Fitting a helical minibinder to a methyltransferase surface

How can a small, highly charged protein cover a patch of aromatic and aliphatic side chains that has both acids and bases nearby? Burying nonpolar surface is generally favorable, while stripping water from a charged group has a cost. That is the problem posed by this site on a methyltransferase type 12 domain-containing protein from Ktedonobacteria.

The target sequence, which may be one domain of the protein: MNTYYRGKRAAAYNQTWKTFSDKTLAATIATIDLERLQEIPAIKEKQPEILDVACGTGLLLQQLARLLPQADSHGIDQSPDMLIQAQKLLANMPNIHLAQGTLKGDSMATLPYQPAAFDLITCTNTFHYLDNPQAVLEGLATLLAPHGQLILEDYARRPFPFPWRTFEWFIKRIDPQHNKAYTLPEAQKICEKAGLHILAASTFSAGLVWRGWVLRAEIVRDK

The starting binder, 82 residues long: LSKSQEKLAEKDKKQYDKELDKIKKDIKKFVRKYAKDHGASEKNQEKAVQAIERAPDKMQIMTIVKLVMTGDYKQIKKLLDQ

This is the structural model for those sequences.
């Protein structure tokens, strides 16, 4: 919900945006190995630790808190305004911890988290903003517990014959912070260069003309 | 998906709407030119411009640009008729 709607057409535009958000959340959640998270208390004698990176207004954290109400869920975002909205959304939910944090490779060590702390790390709708996505993924890999899972999702670059460079020219005029959209194979390759092994990957429709990709990864084990 | 669109936590709705209007002014010119250069009728060019003007956020502007670039003016008309 990024703007105030005006006029008789607000409902149609709201439906398009809601459809995109709902489809993205559903695809992300469907890609999580939830059973493995639910087994953590028996295996480790503690609750799962969850991190949502670039958590925005907290919509994914809200869904995760409903699915795993005993988990300790953490969210970071660089925008204080987003965190204010996330605090409001999540106010009545236990075990939610929000912090301000920047997603740059050289800043990952300053995040307030221990190495290997998280059984689940999610990063959605953010990959296209990253200047150095490999360095960020390397940092996230250090935060994953053994057998922890990273879920990475973003909207998908549309391949030839769609004139993607022309479209990105428009995107950068609309949203100057946008860096680059990726295809799923490109994102997989960056994950592999960052020391992550891909366990599952798919593309999905995010409504109308939008598609996304989502993947699940773990740290590479030398075996 | 623009992080700027998701950052509606800005307190000043008027400033966001002003920035959006600036974006629309630029994008309408380029969208019309793109549509014309790719064979769109004057009527379809106007549909594209009208849809951009009525878009409530950056995501919808990007969606309309993508529809123009794929020539899907039937879908643009559906958005305008809703």
């Amino acid at each position: 919900m990024n703007t105030y709607y005006r006029g008789k057409r607000a409902a149609a535009y709201n439906q398009t945006w809601k459809t995109f958000s709902d489809k993205t959340l559903a695809a992300t959640i469907a890609t999580i190995d939830l059973e493995r998270l639910q087994e953590i208390p028996a295996i480790k004698e503690k609750q799962p630790e969850i991190l949502d990176v670039a958590c925005g207004t907290g919509l994914l954290l809200q869904q995760l808190a409903r699915l795993l109400p005993q988990a300790d869920s953490h969210g970071i975002d660089q925008s204080p305004d987003m965190l204010i909205q996330a605090q409001k959304l999540l106010a009545n939910m236990p075990n939610i911890h929000l912090a301000q944090g920047t997603l740059k490779g050289d800043s990952m060590a300053t995040l307030p988290y221990q190495p290997a702390a998280f059984d689940l790390i999610t990063c959605t709708n953010t990959f296209h903003y990253l200047d150095n996505p490999q360095a960020v993924l390397e940092g996230l890999a250090t935060l994953l517990a053994p057998h922890g899972q990273l879920i990475l999702e973003d909207y998908a670059r549309r391949p030839f014959p769609f004139p993607w460079r022309t479209f990105e020219w428009f995107i950068k005029r609309i949203d100057p912070q946008h860096n680059k959209a990726y295809t799923l194979p490109e994102a997989q390759k960056i994950c592999e260069k960052a020391g992550l092994h891909i366990l599952a990957a798919s593309t999905f429709s995010a409504g109308l003309v939008w598609r996304g990709w989502v993947l699940r990864a773990e740290i590479v084990r030398d075996k | 998906l623009s992080k700027s669109q998701e950052k509606l936590a800005e307190k000043d709705k008027k400033q966001y709407d002003k920035e959006l209007d600036k974006i629309k002014k630029d994008i309408k010119k380029f969208v019309r030119k793109y549509a014309k250069d790719h064979g769109a009728s004057e009527k379809n060019q106007e549909k594209a411009v009208q849809a951009i003007e009525r878009a409530p956020d950056k995501m919808q502007i990007m969606t309309i640009v993508k529809l123009v670039m794929t020539g899907d003016y039937k879908q643009i008309k559906k958005l305008l008729d809703q």

Every structure and every effect on binding here comes from a computational model's assessment of the interface, and none is measured. Each candidate is made from the running best and compared with it, beginning with the starting binder. Edits always refer to binder residues.

Q: What does D81E do? Binder D81, in helix 4, only grazes target R9.

A: Predicted affinity is about the same, and the edit is not kept. The pose shifts and the longer acid finds no steady partner, which suggests that this side chain contributes little.

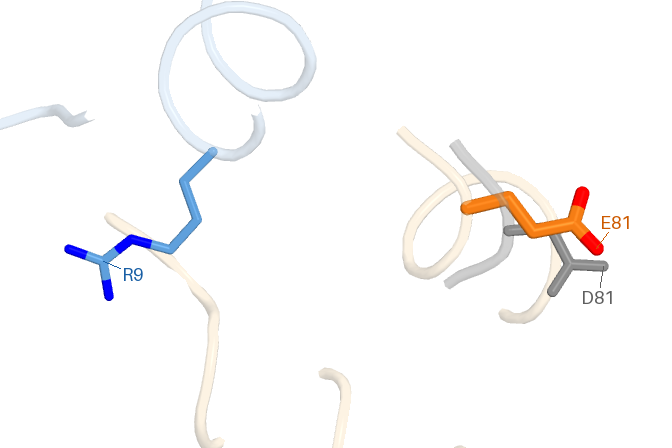
D81E near target R9, with the old side chain in gray, the new one in orange and target residues in blue. In every panel, a dashed line is a polar contact in that particular model; some don't hold up in repeat predictions, and the text doesn't count them.

Q: What about I61W, where the helix 3 isoleucine rests against target I174?

A: Predicted affinity decreases sharply. The binder can no longer be placed with confidence. A plausible reason is that the bulky indole does not fit the space the isoleucine occupies.

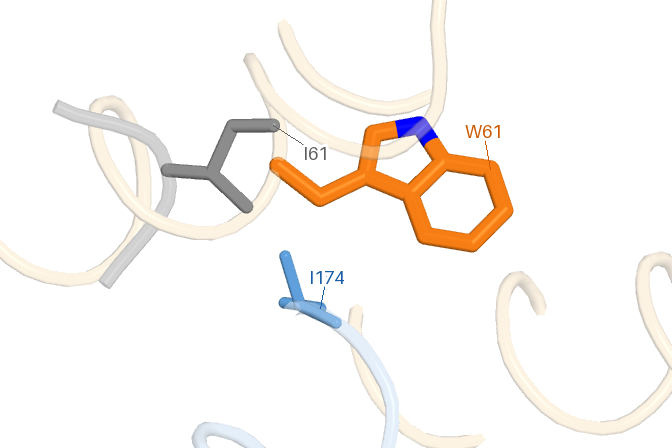
I61W beside target I174.

Q: How does R54A+L80I fare? Binder R54 in helix 2 lies near the like charge of target R9, and binder L80 in helix 4 hydrogen-bonds to that arginine through its backbone.

A: Predicted affinity decreases. In a shifted pose, A54 touches target R9 and Y13, while I80 keeps the backbone bond and also leans on target R9. Removing a repulsion would ordinarily help, so these contacts do not explain the loss.

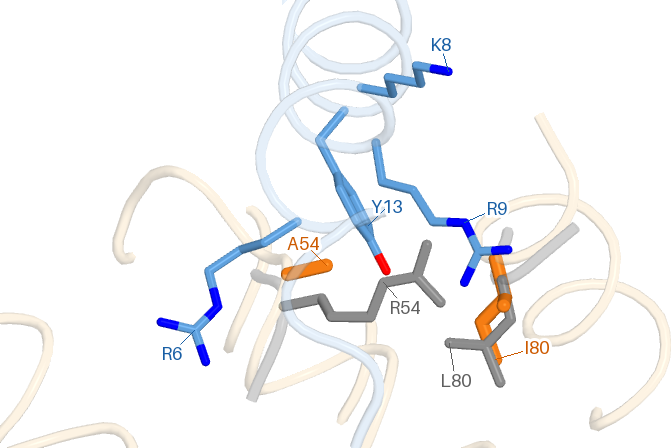
R54A+L80I with target R6, K8, R9 and Y13.

Q: What follows from E6R+P56W? Binder E6 in helix 1 touches target M82, and the loop proline lies against target Y13.

A: There is a large decrease in predicted affinity, and no reliable pose emerges. Either the charge reversal or the exchange of a rigid proline for a large aromatic could be responsible.

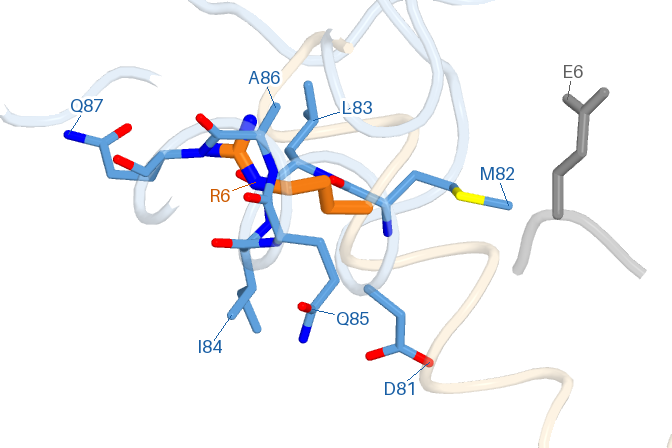
E6R, overlaid on the earlier pose, near target D81, M82, I84 and Q85.

Q: Does D57E+D81N change anything? Binder D57, in a loop, has no steady target partner, and binder D81 just brushes target R9.

A: Predicted affinity decreases greatly, and the binder's placement becomes uncertain. The sparse original contacts offer no explanation for so large an effect.

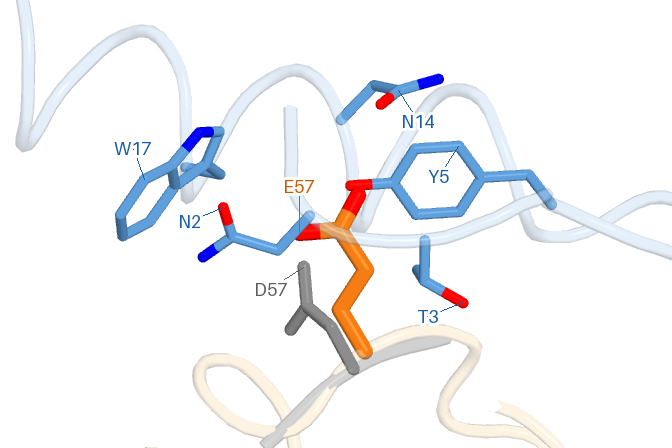
D57E, overlaid on the earlier pose, near target Y5, N14 and W17.

Q: What happens with K7S+A55I? Binder K7 in helix 1 skims target S79 and M82, while the loop alanine makes no lasting target contact.

A: This candidate shows a steep decrease in predicted affinity and has no dependable pose. The branched isoleucine might disturb the binder's own loop, but the contacts leave the cause open.

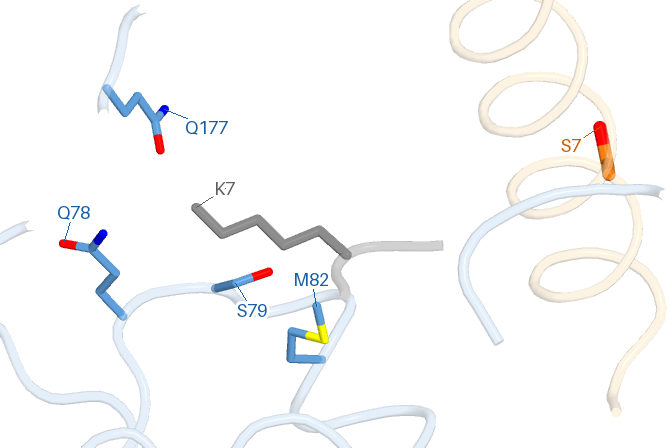
K7S, overlaid on the earlier pose, near target Q78, S79, M82 and Q177.

Q: What is the effect of K13A? This helix 1 lysine sits close to another positive charge, target R6.

A: Predicted affinity decreases, so the starting binder is still the running best. The alanine touches target R6 in a shifted pose. Perhaps the lysine helps orient the binder, since relief of repulsion alone would point the other way.

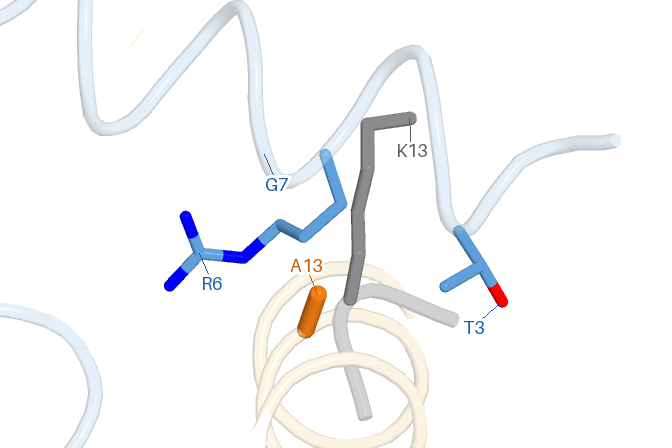
K13A near target T3, R6 and G7, with the old binder overlaid on the new pose.

Q: How does A9E+K66L fare? Binder A9 in helix 1 grazes target D81. Binder K66 in helix 3 lies against target F162, F167 and V209 and hydrogen-bonds to that valine's backbone.

A: Predicted affinity increases, and this candidate becomes the running best. The pose shifts, and L66 gives up the hydrogen bond but keeps those nonpolar neighbors and adds target W210. Binder E9 has no steady contact. The likely benefit is that leucine fills a greasy pocket without burying a charge, although neither edit is tested alone.

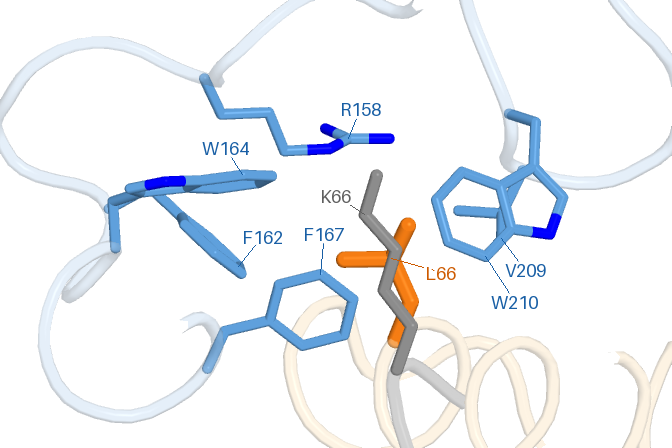
K66L among target F162, F167, V209 and W210.

Q: What does M62Y+L67Y do in helix 3? The methionine nestles among target F167, F170, I171, I174 and W210, and the leucine touches target V209.

A: Predicted affinity decreases sharply. Y62 retains target I171, I174 and W210 but loses both phenylalanines, while Y67 still meets target V209. A rigid ring at 62 probably follows this pocket less well than flexible methionine, though Y67 may share the blame.

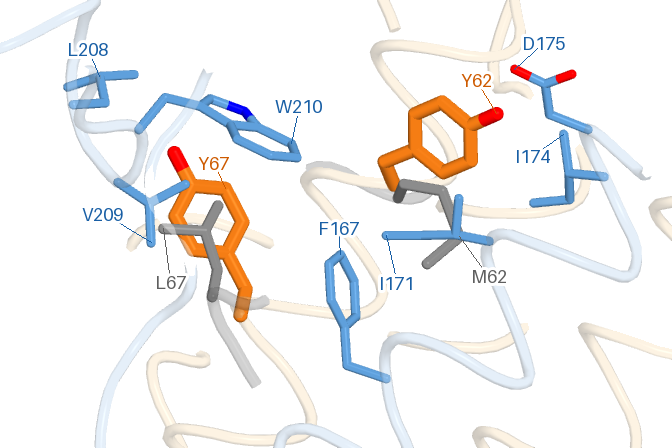
M62Y+L67Y with target F167, I171, I174, V209 and W210.

Q: What about I27R+Q60E? Binder I27 in helix 1 contacts target F170, and binder Q60 in helix 3 contacts target Y13.

A: The result is a large decrease in predicted affinity. In a shifted pose, E60 stays on target Y13 and forms a salt bridge with target R9. R27 still touches target F170 but lies near target R173, and that repulsion on a nonpolar patch may outweigh the new bridge.

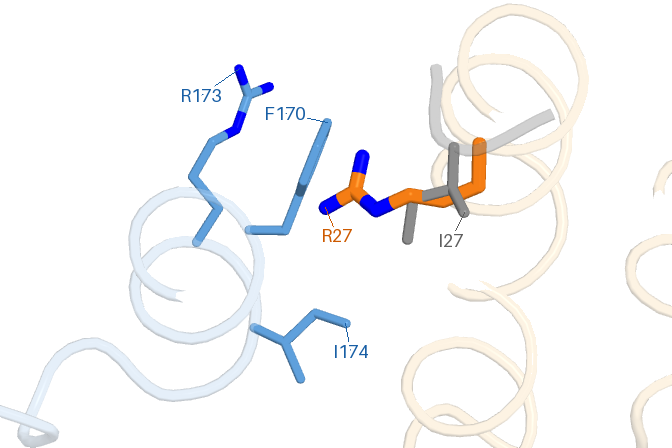
I27R beside target F170, R173 and I174.

Q: What follows from Q75K, where the helix 4 glutamine rests on target L208?

A: Predicted affinity holds roughly steady, and the running best stays. The lysine keeps the contact and hydrogen-bonds to the backbone of target L208, a bond that may do little more than replace one to water.

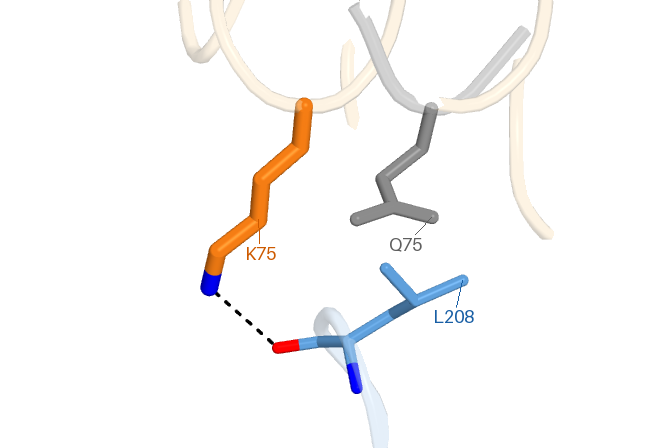
Q75K beside target L208.

Q: What happens with D12L+M59F? Binder D12 in helix 1 has no steady partner, and binder M59 in helix 3 meets target W17, F20 and W210.

A: Predicted affinity increases, and both edits are carried forward. F59 keeps the aromatic neighbors and adds target M1 and T16, while L12 reaches target P80 and D81. As the pose shifts, binder L8 and E9 settle on target I84, and E9 hydrogen-bonds to target Q85. Ring-to-ring packing and the new helix 1 contacts could both contribute.

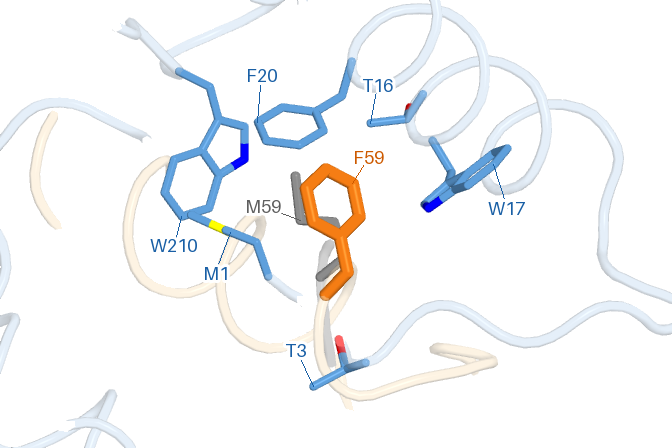
M59F among target M1, T16, W17, F20 and W210.

Q: How does D26E+M62W fare? Binder D26 in helix 1 forms a salt bridge with target R173, and binder M62 now touches target I171, I174, D175 and W210.

A: Predicted affinity decreases greatly. E26 preserves the bridge, while W62 loses target D175 and extends to target Y155 and H178. Binder V31 also parts from target F170. Together with the tyrosine result, this suggests that large rings suit position 62 poorly, though each comes with a second edit.

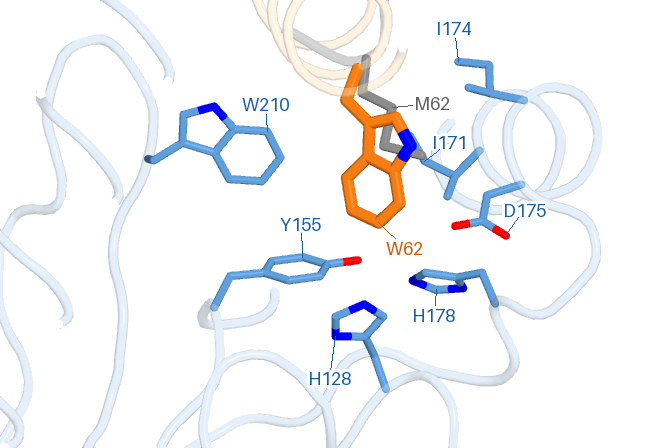
M62W among target Y155, I171, I174, H178 and W210.

Q: What is the effect of P56D? This loop proline now lies against target R9 and Y13.

A: Predicted affinity increases, giving a new running best. The aspartate forms a salt bridge with target R9, and binder Q60 and T63 gain contact with target W17. This single edit earns the credit, probably through charge pairing and perhaps a better seating of helix 3.

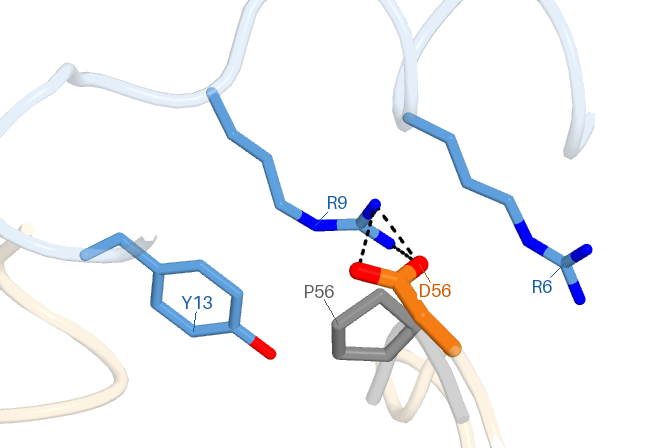
P56D near target R6, R9 and Y13.

Q: What does D56N+L79F do? Binder D56 pairs with target R9, and binder L79 in helix 4 sits against target Y13, T16 and W17.

A: A steep decrease in predicted affinity follows. The pose shifts, neutral N56 hardly reaches target R9, and F79 has no steady partner. Losing the salt bridge and losing the leucine's packing are both plausible causes.

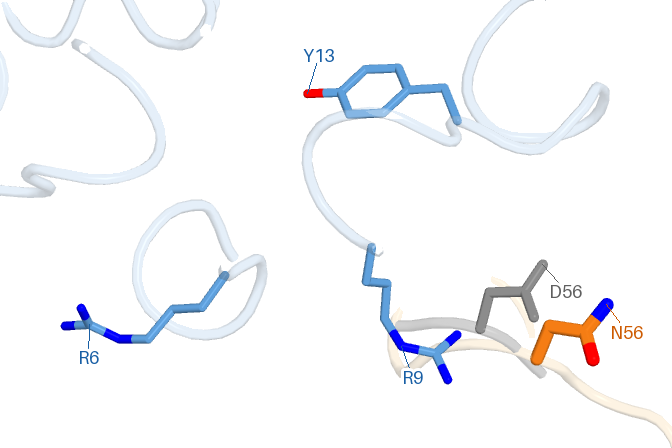
D56N near target R6, R9 and Y13.

Q: What about Q82D? The binder's terminal glutamine touches target A12 and Y13 and hydrogen-bonds to target T16.

A: Predicted affinity is essentially unchanged, and the edit is dropped. The aspartate merely brushes target N14, so the glutamine's contacts appear to matter little.

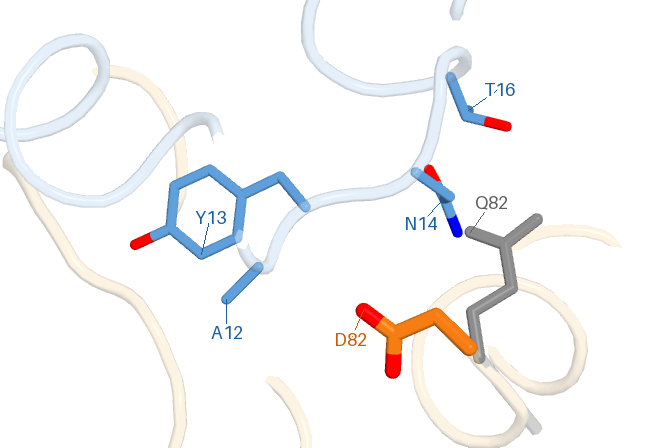
Q82D near target A12, Y13, N14 and T16.

Q: What happens with L12V+V65W? Binder L12 touches target D81, and binder V65 in helix 3 rests on target F167 and F170.

A: Predicted affinity decreases. Both positions keep their partners, and W65 adds target T166 and a hydrogen bond to the backbone of target F167. However, binder D26, I27 and M69 lose contact with target R173, I174 and F170, respectively. The indole may be wedging its neighbors away, though the smaller V12 could also play a part.

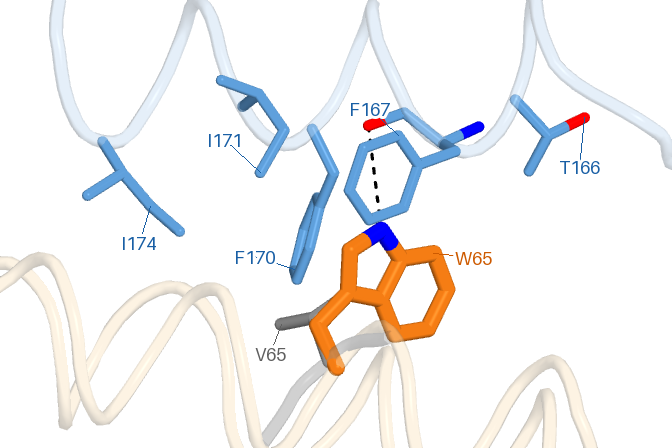
V65W beside target T166, F167, F170 and I174.

Q: How does L66I+L79V fare? Binder L66 contacts target F162, F167, V209 and W210, and binder L79 contacts target Y13, T16 and W17.

A: Predicted affinity decreases sharply. In a shifted pose, I66 keeps its neighbors and adds target R158, but V79 only skims target N14, T16 and L208. Lost packing at 79 is a likely cause, and both new side chains are beta-branched, which generally suits a helix less well than leucine.

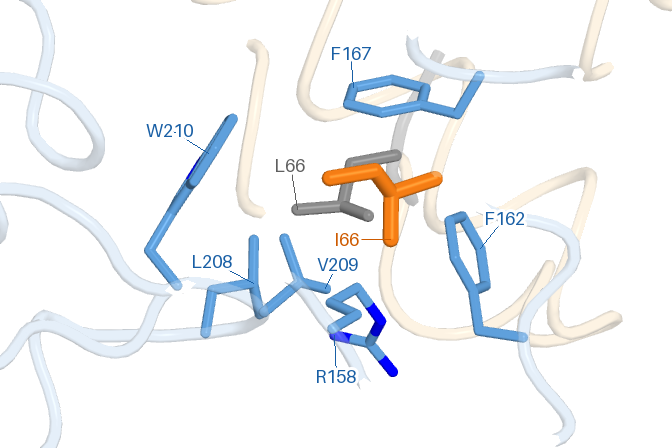
L66I among target R158, F162, F167, V209 and W210.

The overall best design is A9E+D12L+P56D+M59F+K66L. Its predicted affinity is far above that of the starting binder, and its interface is modelled with confidence.

Its sequence: LSKSQEKLEEKLKKQYDKELDKIKKDIKKFVRKYAKDHGASEKNQEKAVQAIERADDKFQIMTIVLLVMTGDYKQIKKLLDQ

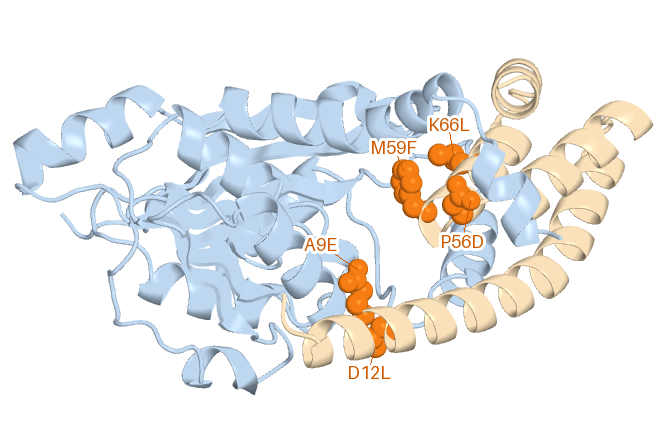
The final complex, with the target in pale blue, the binder in pale orange and the side chains that differ from the start as orange spheres.

For this target, the predictions favor a closely fitted nonpolar face on binder helix 3. Phenylalanine at 59 meets target W17, F20 and W210, and leucine at 66 sits among target F162, F167, V209 and W210, though each arrives with a companion edit. Binder I61, M62, V65 and M69 cover the target helix bearing F167, F170 and I174, helped by binder I27 and F30. Leucines at 12 and 79 extend the interface to target D81 and to target Y13 and W17, respectively.

Around this core, the predictions favor acids facing the target's bases. The clearest case is binder D56 with target R9, and the final model also pairs binder D26 with target R173 and binder E9 with target K88. They argue against tryptophan at 61 and alanine at 13. With less certainty, because the edits come in pairs, they also argue against large rings at 62 or 65, arginine at 27, and exchanging the leucine at 79 for phenylalanine or valine.